# Designing a minibinder against a sugar phosphate isomerase/epimerase family protein

An exposed strand edge poses a particular chemical problem. Its backbone offers hydrogen bonds to almost any partner strand, so the side chains must supply the fit. At this site on an Actinomycetes sugar phosphate isomerase/epimerase family protein, they had to accommodate both greasy helical surface and the charged residues around it.

All structures and binding effects described here were computed, not measured in a laboratory.

Target sequence: DVFDAQGVRFAHEVHPSEIAYDYWTTQRALEAVGHRPAFGLNFDPSHFVWQDLDPVGFLWDFRDRIYHVDCKEARKRLDGRNGRLGSHLPWGDPRRGWDFVSAGHGDVPWEDVFRMLRSIDYQGPVSVEWEDAGMDRLQGAPEALTRLKAFDFEPPTASFDAAFGGND

Starting binder, 87 residues: EEFDVEAEVEPTDRPDEYTVTVRIRDADTGELLATVVVVVDLSPDFGSSSAVAHRERVGDYILYALIVKPDPDGDEVVVDPWLEPAR

The two are predicted to dock like this:
Amino acid sequence: DVFDAQGVRFAHEVHPSEIAYDYWTTQRALEAVGHRPAFGLNFDPSHFVWQDLDPVGFLWDFRDRIYHVDCKEARKRLDGRNGRLGSHLPWGDPRRGWDFVSAGHGDVPWEDVFRMLRSIDYQGPVSVEWEDAGMDRLQGAPEALTRLKAFDFEPPTASFDAAFGGND
Amino acid sequence: EEFDVEAEVEPTDRPDEYTVTVRIRDADTGELLATVVVVVDLSPDFGSSSAVAHRERVGDYILYALIVKPDPDGDEVVVDPWLEPAR
Repeated sequence: DVFDAQGVRFAHEVHPSEIAYDYWTTQRALEAVGHRPAFGLNFDPSHFVWQDLDPVGFLWDFRDRIYHVDCKEARKRLDGRNGRLGSHLPWGDPRRGWDFVSAGHGDVPWEDVFRMLRSIDYQGPVSVEWEDAGMDRLQGAPEALTRLKAFDFEPPTASFDAAFGGND
Repeated sequence: EEFDVEAEVEPTDRPDEYTVTVRIRDADTGELLATVVVVVDLSPDFGSSSAVAHRERVGDYILYALIVKPDPDGDEVVVDPWLEPAR
């Protein structure tokens, strides 16, 4: 709680090279730190997608602990010969079972992710972490931001029923 | 209203990792209104970002900052910060 009194937060990213790499290990990590409020999560949906984990469900289940969001895109290219753990192959190699790509070119369900972020009232920072071995980064990073801004829309200011049902 | 939005970049102890500090000031008075600090990894290798676009709400505005290395093998970092009204 010293961190809470000083406003300092720590965000742990969930991916395979960390002590927390799925729902269960994330829950165990939170238990191991005694559920200290200063310990939170850096949510990156790309690592859920290539592992066939549900990034949207994770946001809901761990909503009180999402302290940072890193928007990185992943595309699966499973070919029956090479698996997800081909980390020795360079990014962009067609033999990789998955790769990072510019946002909008992969398998992350961005609309559902952004709708869930709004549903949990996420007010923290969002970063687009851009990586694509087949695209120029000076062109790709601004384009990825533009694509993701399309999902960052406002919720309605009035309900559909209020619009038809009258006034206060 | 008009704002001056300025960014500073400092390397950390880790290679290709930078602390980007964005300061938002009242354009008329010079008053510091907000400071946003972002630590970014711009490594061109294995799972690291080659560029970052940061978005953070600051009061009634959204701060965007595009952070890139123009030359991935160089040490120059360019930051393009701006504000948009929050909806």

Initially, the binder's fourth strand paired with the target's edge, with S50, A51, A53 and R55 making backbone hydrogen bonds to target W130, V128 and V126. Binder Y64, V68 and W82 lay against the helical surface bearing target L138, L145 and K149, while binder R55 and E84 formed salt bridges with target D152 and K149, respectively.

Each round applied substitutions to the running best binder and was compared with it.

## Round 1: K69R+R87I

Binder K69, in the fifth strand, made a backbone hydrogen bond to target R137, and the terminal R87 touched target F153 and E154. The variant was predicted to bind worse and was dropped. It could not be placed reliably on the target, so contacts offered no explanation.

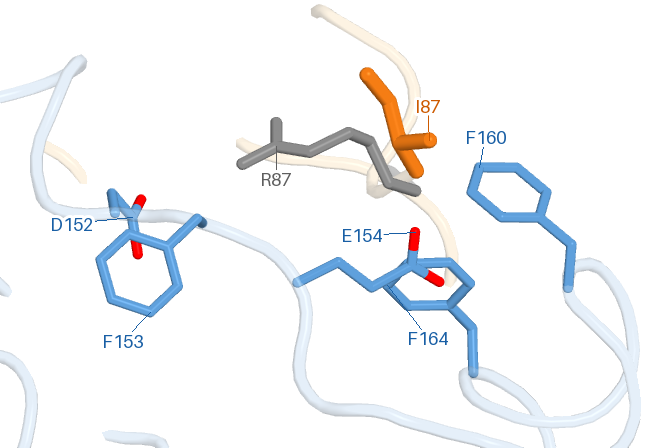
R87I near target D152, F153 and E154, with the old side chain in gray, the new one in orange and target residues in blue. Here and below, any dashes link polar atoms that lie close in one sampled model; some don't hold up in repeat predictions, and the text doesn't count them.

## Round 2: Y64K+P70A

Binder Y64, in the fifth strand, rested against target L145 and K149, while the backbone of loop residue P70 bonded to target R137. Predicted binding was about the same, and neither substitution was kept. K64 found no lasting partner and A70 only grazed target D136. The binder shifted, bringing its L66 against target L145 and L148, which may have compensated for the missing ring.

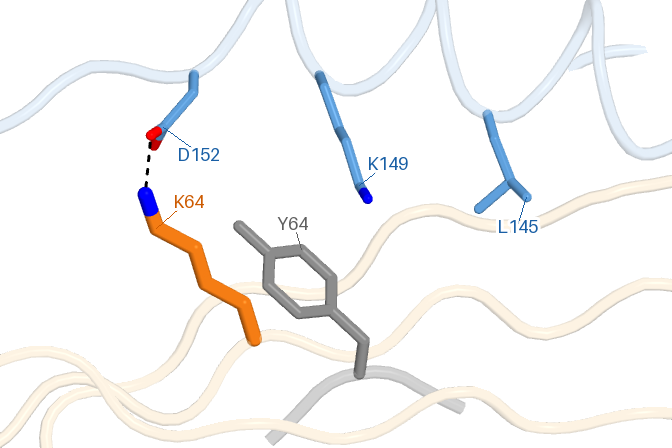
Y64K beside target L145, K149 and D152.

## Round 3: Y64R+R87Q

This pair replaced the binder tyrosine lying on target L145 and K149 and the arginine touching target F153 and E154. It came out far behind in the prediction and was discarded. No dependable placement emerged. Arginine beside a target lysine might have been repulsive, but the two substitutions could not be separated.

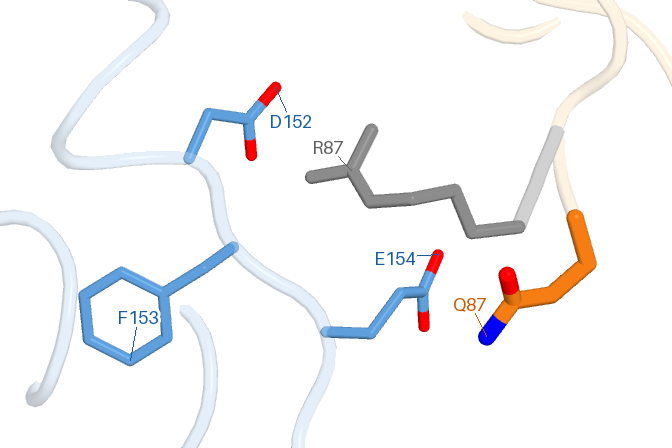
R87Q near target D152, F153 and E154, with the variant overlaid on the earlier design's pose.

## Round 4: D41P+F46P

Binder D41, in the third strand, had no regular target contact, and loop residue F46 leaned on target W91. The double substitution was predicted to boost binding and became the running best.

P46 only brushed target W91 and E131, but the binder repositioned. Its P41 and V52 met target E129, and the backbones of S48 and S49 bonded to target E131, although Y64 left target L145. Proline restricts the backbone and may have organized the loop, while removing D41 may have eased repulsion from target E129. Neither substitution was tested alone.

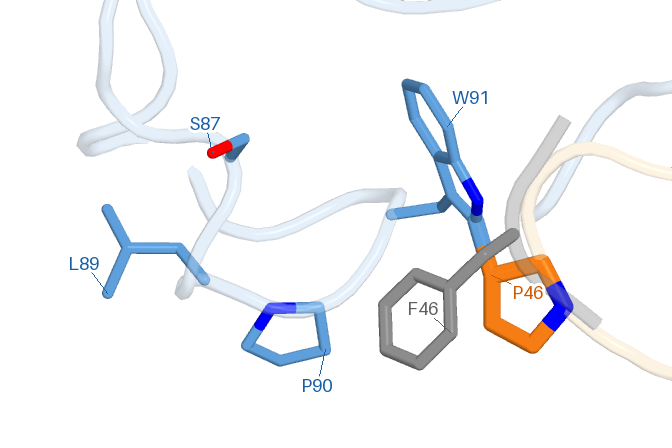
F46P beside target S87, L89, P90 and W91.

## Round 5: A86L

Binder A86, in the tail, made no persistent contact. Leucine left predicted binding essentially unchanged and was not adopted. It skimmed target E154, a poor partner for a hydrocarbon, and binder S48 lost its bond to target E131.

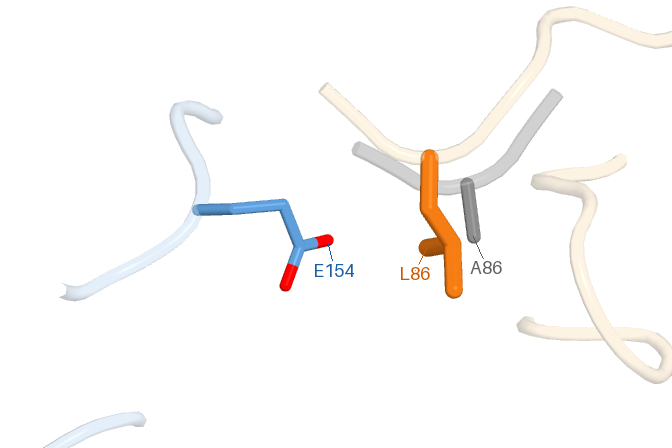
A86L near target E154.

## Round 6: V58I

Binder V58, in the fourth strand, had no steady partner on the target. The isoleucine variant was less likely to bind, by the model, and was set aside. I58 reached target F3, but the binder shifted. Although A53 and Y64 regained hydrophobic contacts, P41 and V52 left target E129, and H54 left target P125. The new contact may have cost more along the strand than it supplied.

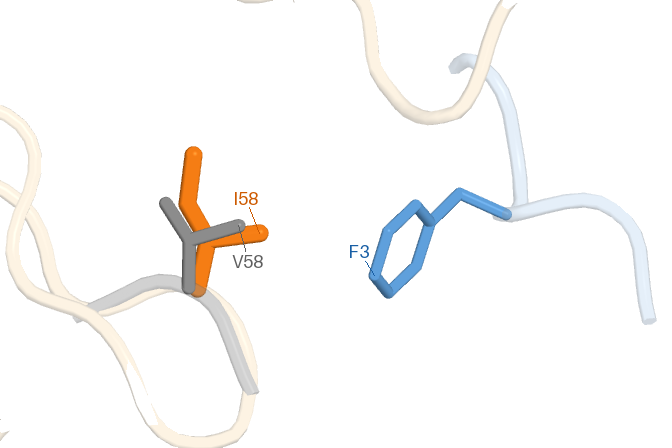
V58I beside target F3.

## Round 7: V5L+W82E

Binder V5, in the first strand, made no sustained contact, whereas W82, in the sixth, lay on target L145. This pair came out ahead in the prediction and was carried forward.

L5 still had no partner. E82 formed a salt bridge with target K149, and binder Y64 returned to target L145. Exchanging a bulky ring for a complementary charge plausibly helped, although an effect of L5 on the binder's fold could not be excluded.

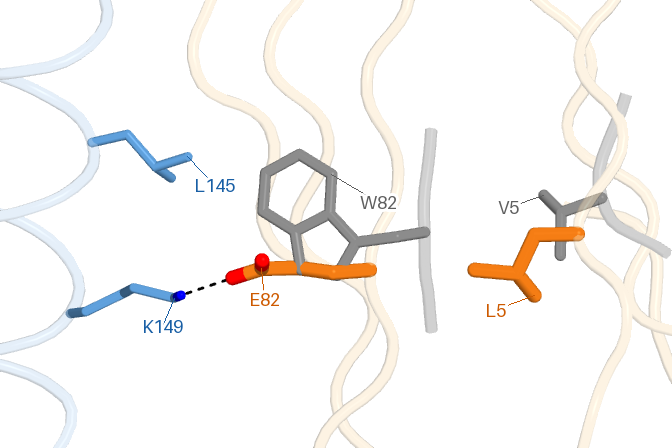
W82E and V5L, with target L145 and K149.

## Round 8: S50G+E56Q

In the pairing strand, binder S50 bonded to the backbone of target W130, and E56 touched target P125. The prediction showed no appreciable change, so the running best stood. G50 and Q56 preserved those contacts, suggesting that neither depended on the original side chain. Binder S43 and A51 gained contacts with target R137 and A141, respectively, while H54 left target P125.

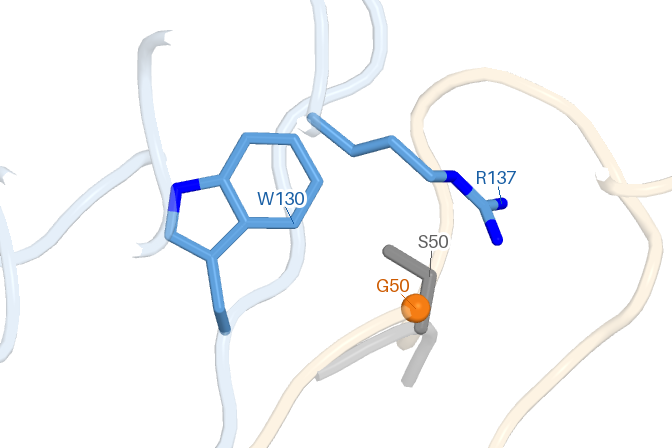
S50G near target W130 and R137.

## Round 9: R55W+Y64I

Binder R55 paired with the backbone of target V126 and formed a salt bridge with target D152. Binder Y64 now hydrogen-bonded to that aspartate too, besides covering target L145 and K149. The variant was predicted to bind far worse and was rejected. Its position on the target was uncertain, but neither new side chain could readily replace the polar interactions with D152, a possible cause.

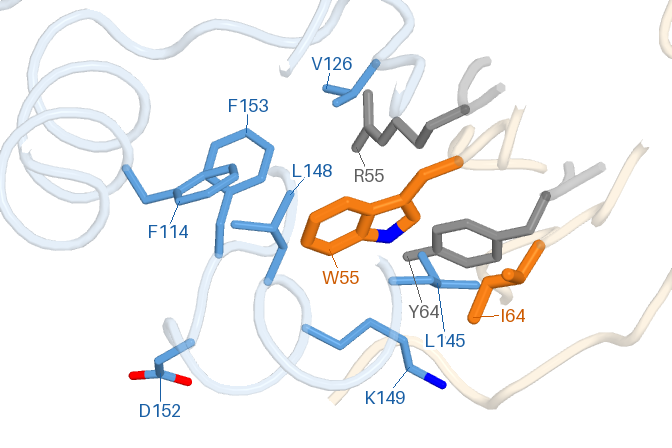
R55W and Y64I among target residues including V126, L145, K149 and D152.

## Round 10: K69L

Binder K69 still contacted target R137 through a backbone hydrogen bond. With leucine, the design was more likely to bind, by the model, and it became the running best. L69 kept the bond, and binder P72 loosened its contact with R137. No added contact explained the gain, though removing a positive charge near the target arginine may have helped.

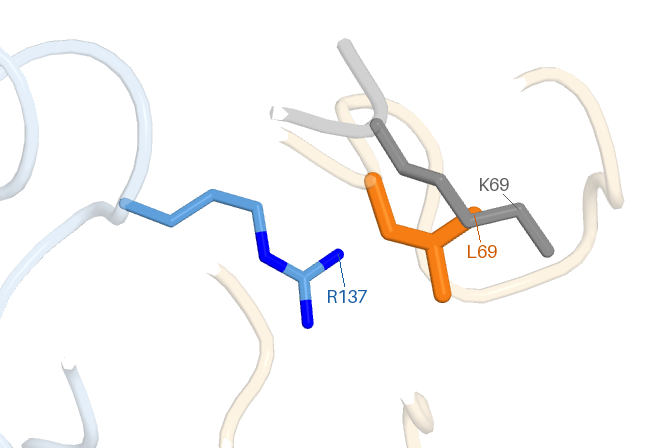
K69L beside target R137.

## Round 11: S48H+P70Q

Binder S48 bonded through its backbone to target E131, and P70 lightly touched target R137 and L138. These loop substitutions made little difference to predicted binding and were not retained. H48 kept the bond to E131, and Q70 made a backbone bond to R137. Main-chain contacts like these can often accommodate different side chains.

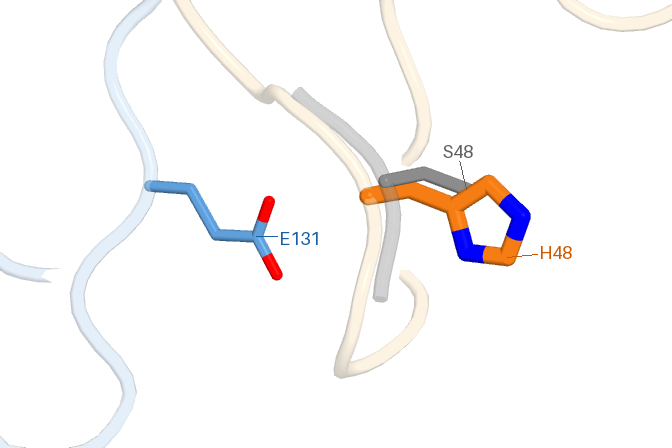
S48H near target E131.

## Round 12: S50P

Binder S50 paired with the backbone of target W130 and both touched and hydrogen-bonded to target R137. The proline variant came out about level in the prediction and was not kept. Proline lacks both a hydroxyl and a backbone NH, and those bonds disappeared, as did binder S49's bond to target E129 and L66's contact with target L145. The ring instead nestled against W130 and R137, perhaps offsetting the losses.

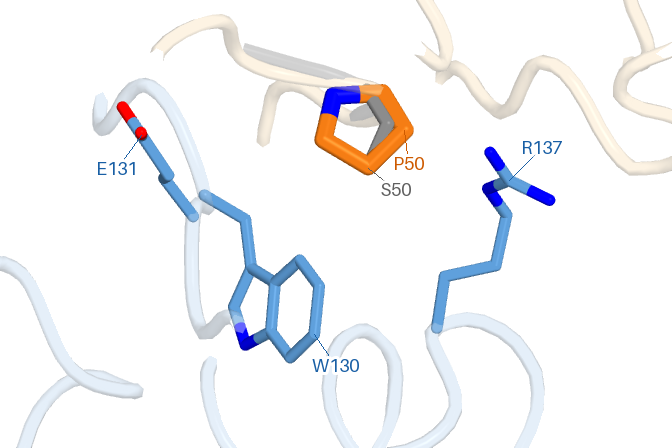
S50P among target W130, E131 and R137.

## Round 13: V37I

Binder V37, in the third strand, had no consistent target contact. Predicted binding hardly moved, and valine stayed. Isoleucine also found no partner, as might be expected of a conservative change away from the interface.

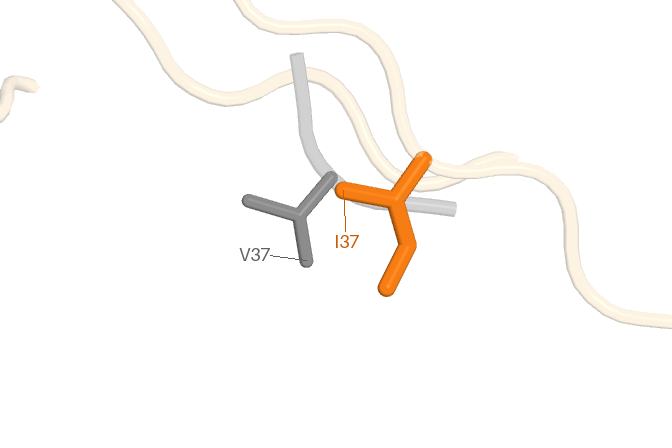
V37I, with no target residue close enough to draw.

## Round 14: V52T+Y64R

Binder V52 lay against target E129, while Y64 engaged target L145, K149 and D152. Together, the substitutions were predicted to diminish binding sharply, and both were dropped. No trustworthy arrangement of the complex emerged. Y64R had now appeared in two strongly disfavored pairs, which cast suspicion on it without clearing V52T.

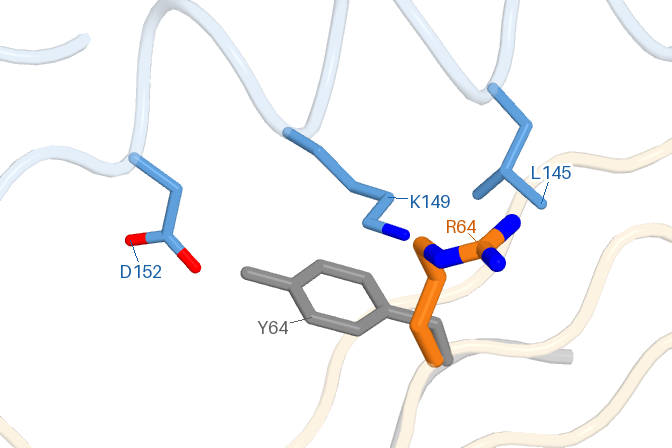
Y64R near target L145, K149 and D152, with the variant overlaid on the earlier design's pose.

## Round 15: P72A

Binder P72, in a loop, only grazed target R137. Alanine was predicted to bind worse, so proline remained. A72 made no stable contact. Binder V68 met target R137, but L66 left target L145. Proline may have mattered by holding the loop, and the adjoining strand, in shape.

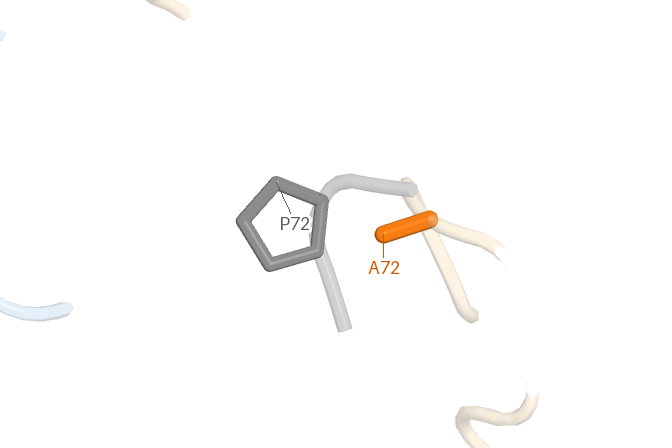
P72A, with the old binder overlaid on the new pose and no target residue close enough to draw.

## Round 16: Y64I

Here the binder tyrosine that covered target L145 and K149 and bonded to target D152 was replaced alone. The variant fell far behind in the prediction and was abandoned.

I64 made no lasting contact. The binder shifted, and its G47, S49 and S50 lost hydrogen bonds to target E131, E129 and W130, respectively. Tyrosine's reach and hydroxyl probably helped seat this version of the binder. Its replacement in round 2 had been tolerated, but in a different pose and alongside P70A.

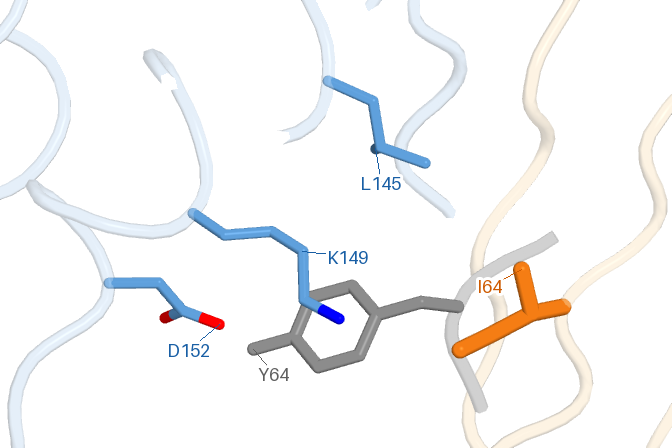
Y64I beside target L145, K149 and D152.

## Round 17: A53S+L69H

Binder A53 paired with the backbone of target V128 and touched target L145, while L69 bonded to target R137. The pair was predicted to bind much worse and was not carried forward.

Both new residues kept those contacts, and binder P72 regained target R137. However, binder G47 lost its bond to target E131, and S49 and V52 lost interactions with target E129. A hydroxyl may have suited the greasy surroundings of position 53 poorly, but histidine could equally have contributed.

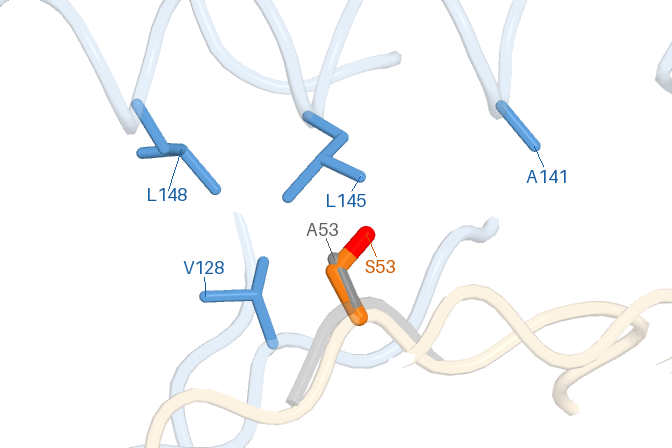
A53S among target V128, A141, L145 and L148.

## Round 18: E1Q

Binder E1, at the amino terminus, had no regular partner. Glutamine had little effect on predicted binding and was not adopted. It too made no lasting contact, and a new salt bridge between binder R57 and target E154 brought no evident benefit.

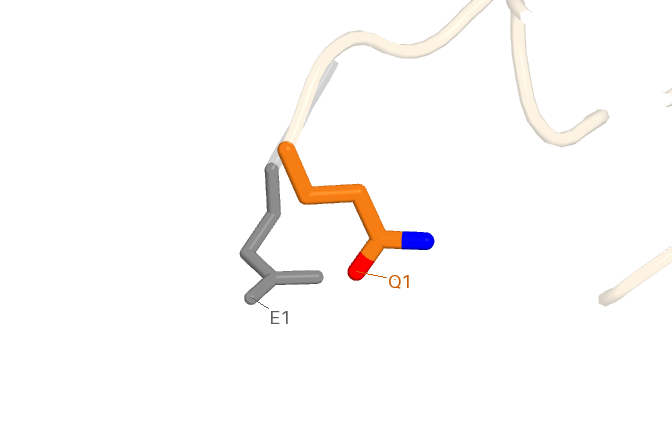
E1Q, with no target residue close enough to draw.

## The final design

The overall best came from round 10 and carried V5L+D41P+F46P+K69L+W82E. It was predicted to bind far better than the starting design, with a confidently modelled interface.

Final binder: EEFDLEAEVEPTDRPDEYTVTVRIRDADTGELLATVVVVVPLSPDPGSSSAVAHRERVGDYILYALIVLPDPDGDEVVVDPELEPAR

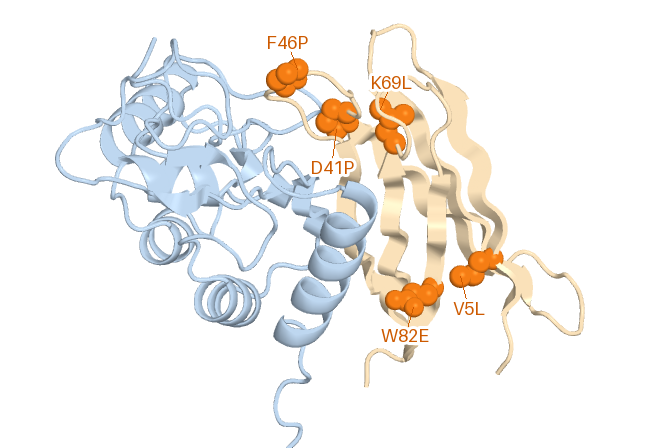
The final complex, with the target in pale blue, the binder in pale orange and side chains that differ from the start as orange spheres.

## What this target wants from a binder

The predictions favored a binder strand, positions 50 to 55, paired with target V126 to W130, and a preceding loop bonded to target E129 and E131. Binder positions 48 and 50 tolerated other side chains. The favored design kept a small, nonpolar A53 facing target L145, with L66 covering target A141, P142 and L145.

Around that patch, the predictions favored complementary chemistry: binder R55 against target D152, acidic residues at 82 and 84 against target K149, and Y64 combining a ring for L145 and K149 with a hydroxyl for D152. Leucine was preferred to lysine at binder position 69, near target R137, and proline to alanine at 72. Prolines at 41 and 46 were favored as a pair.

The predictions argued against isoleucine at binder positions 58 and 64. Arginine at 64, tryptophan at 55, serine at 53 and histidine at 69 also warranted caution, though each appeared only in combination. Above all, the models favored preserving the contacts along the target's strand edge over reaching for an extra one at its margin.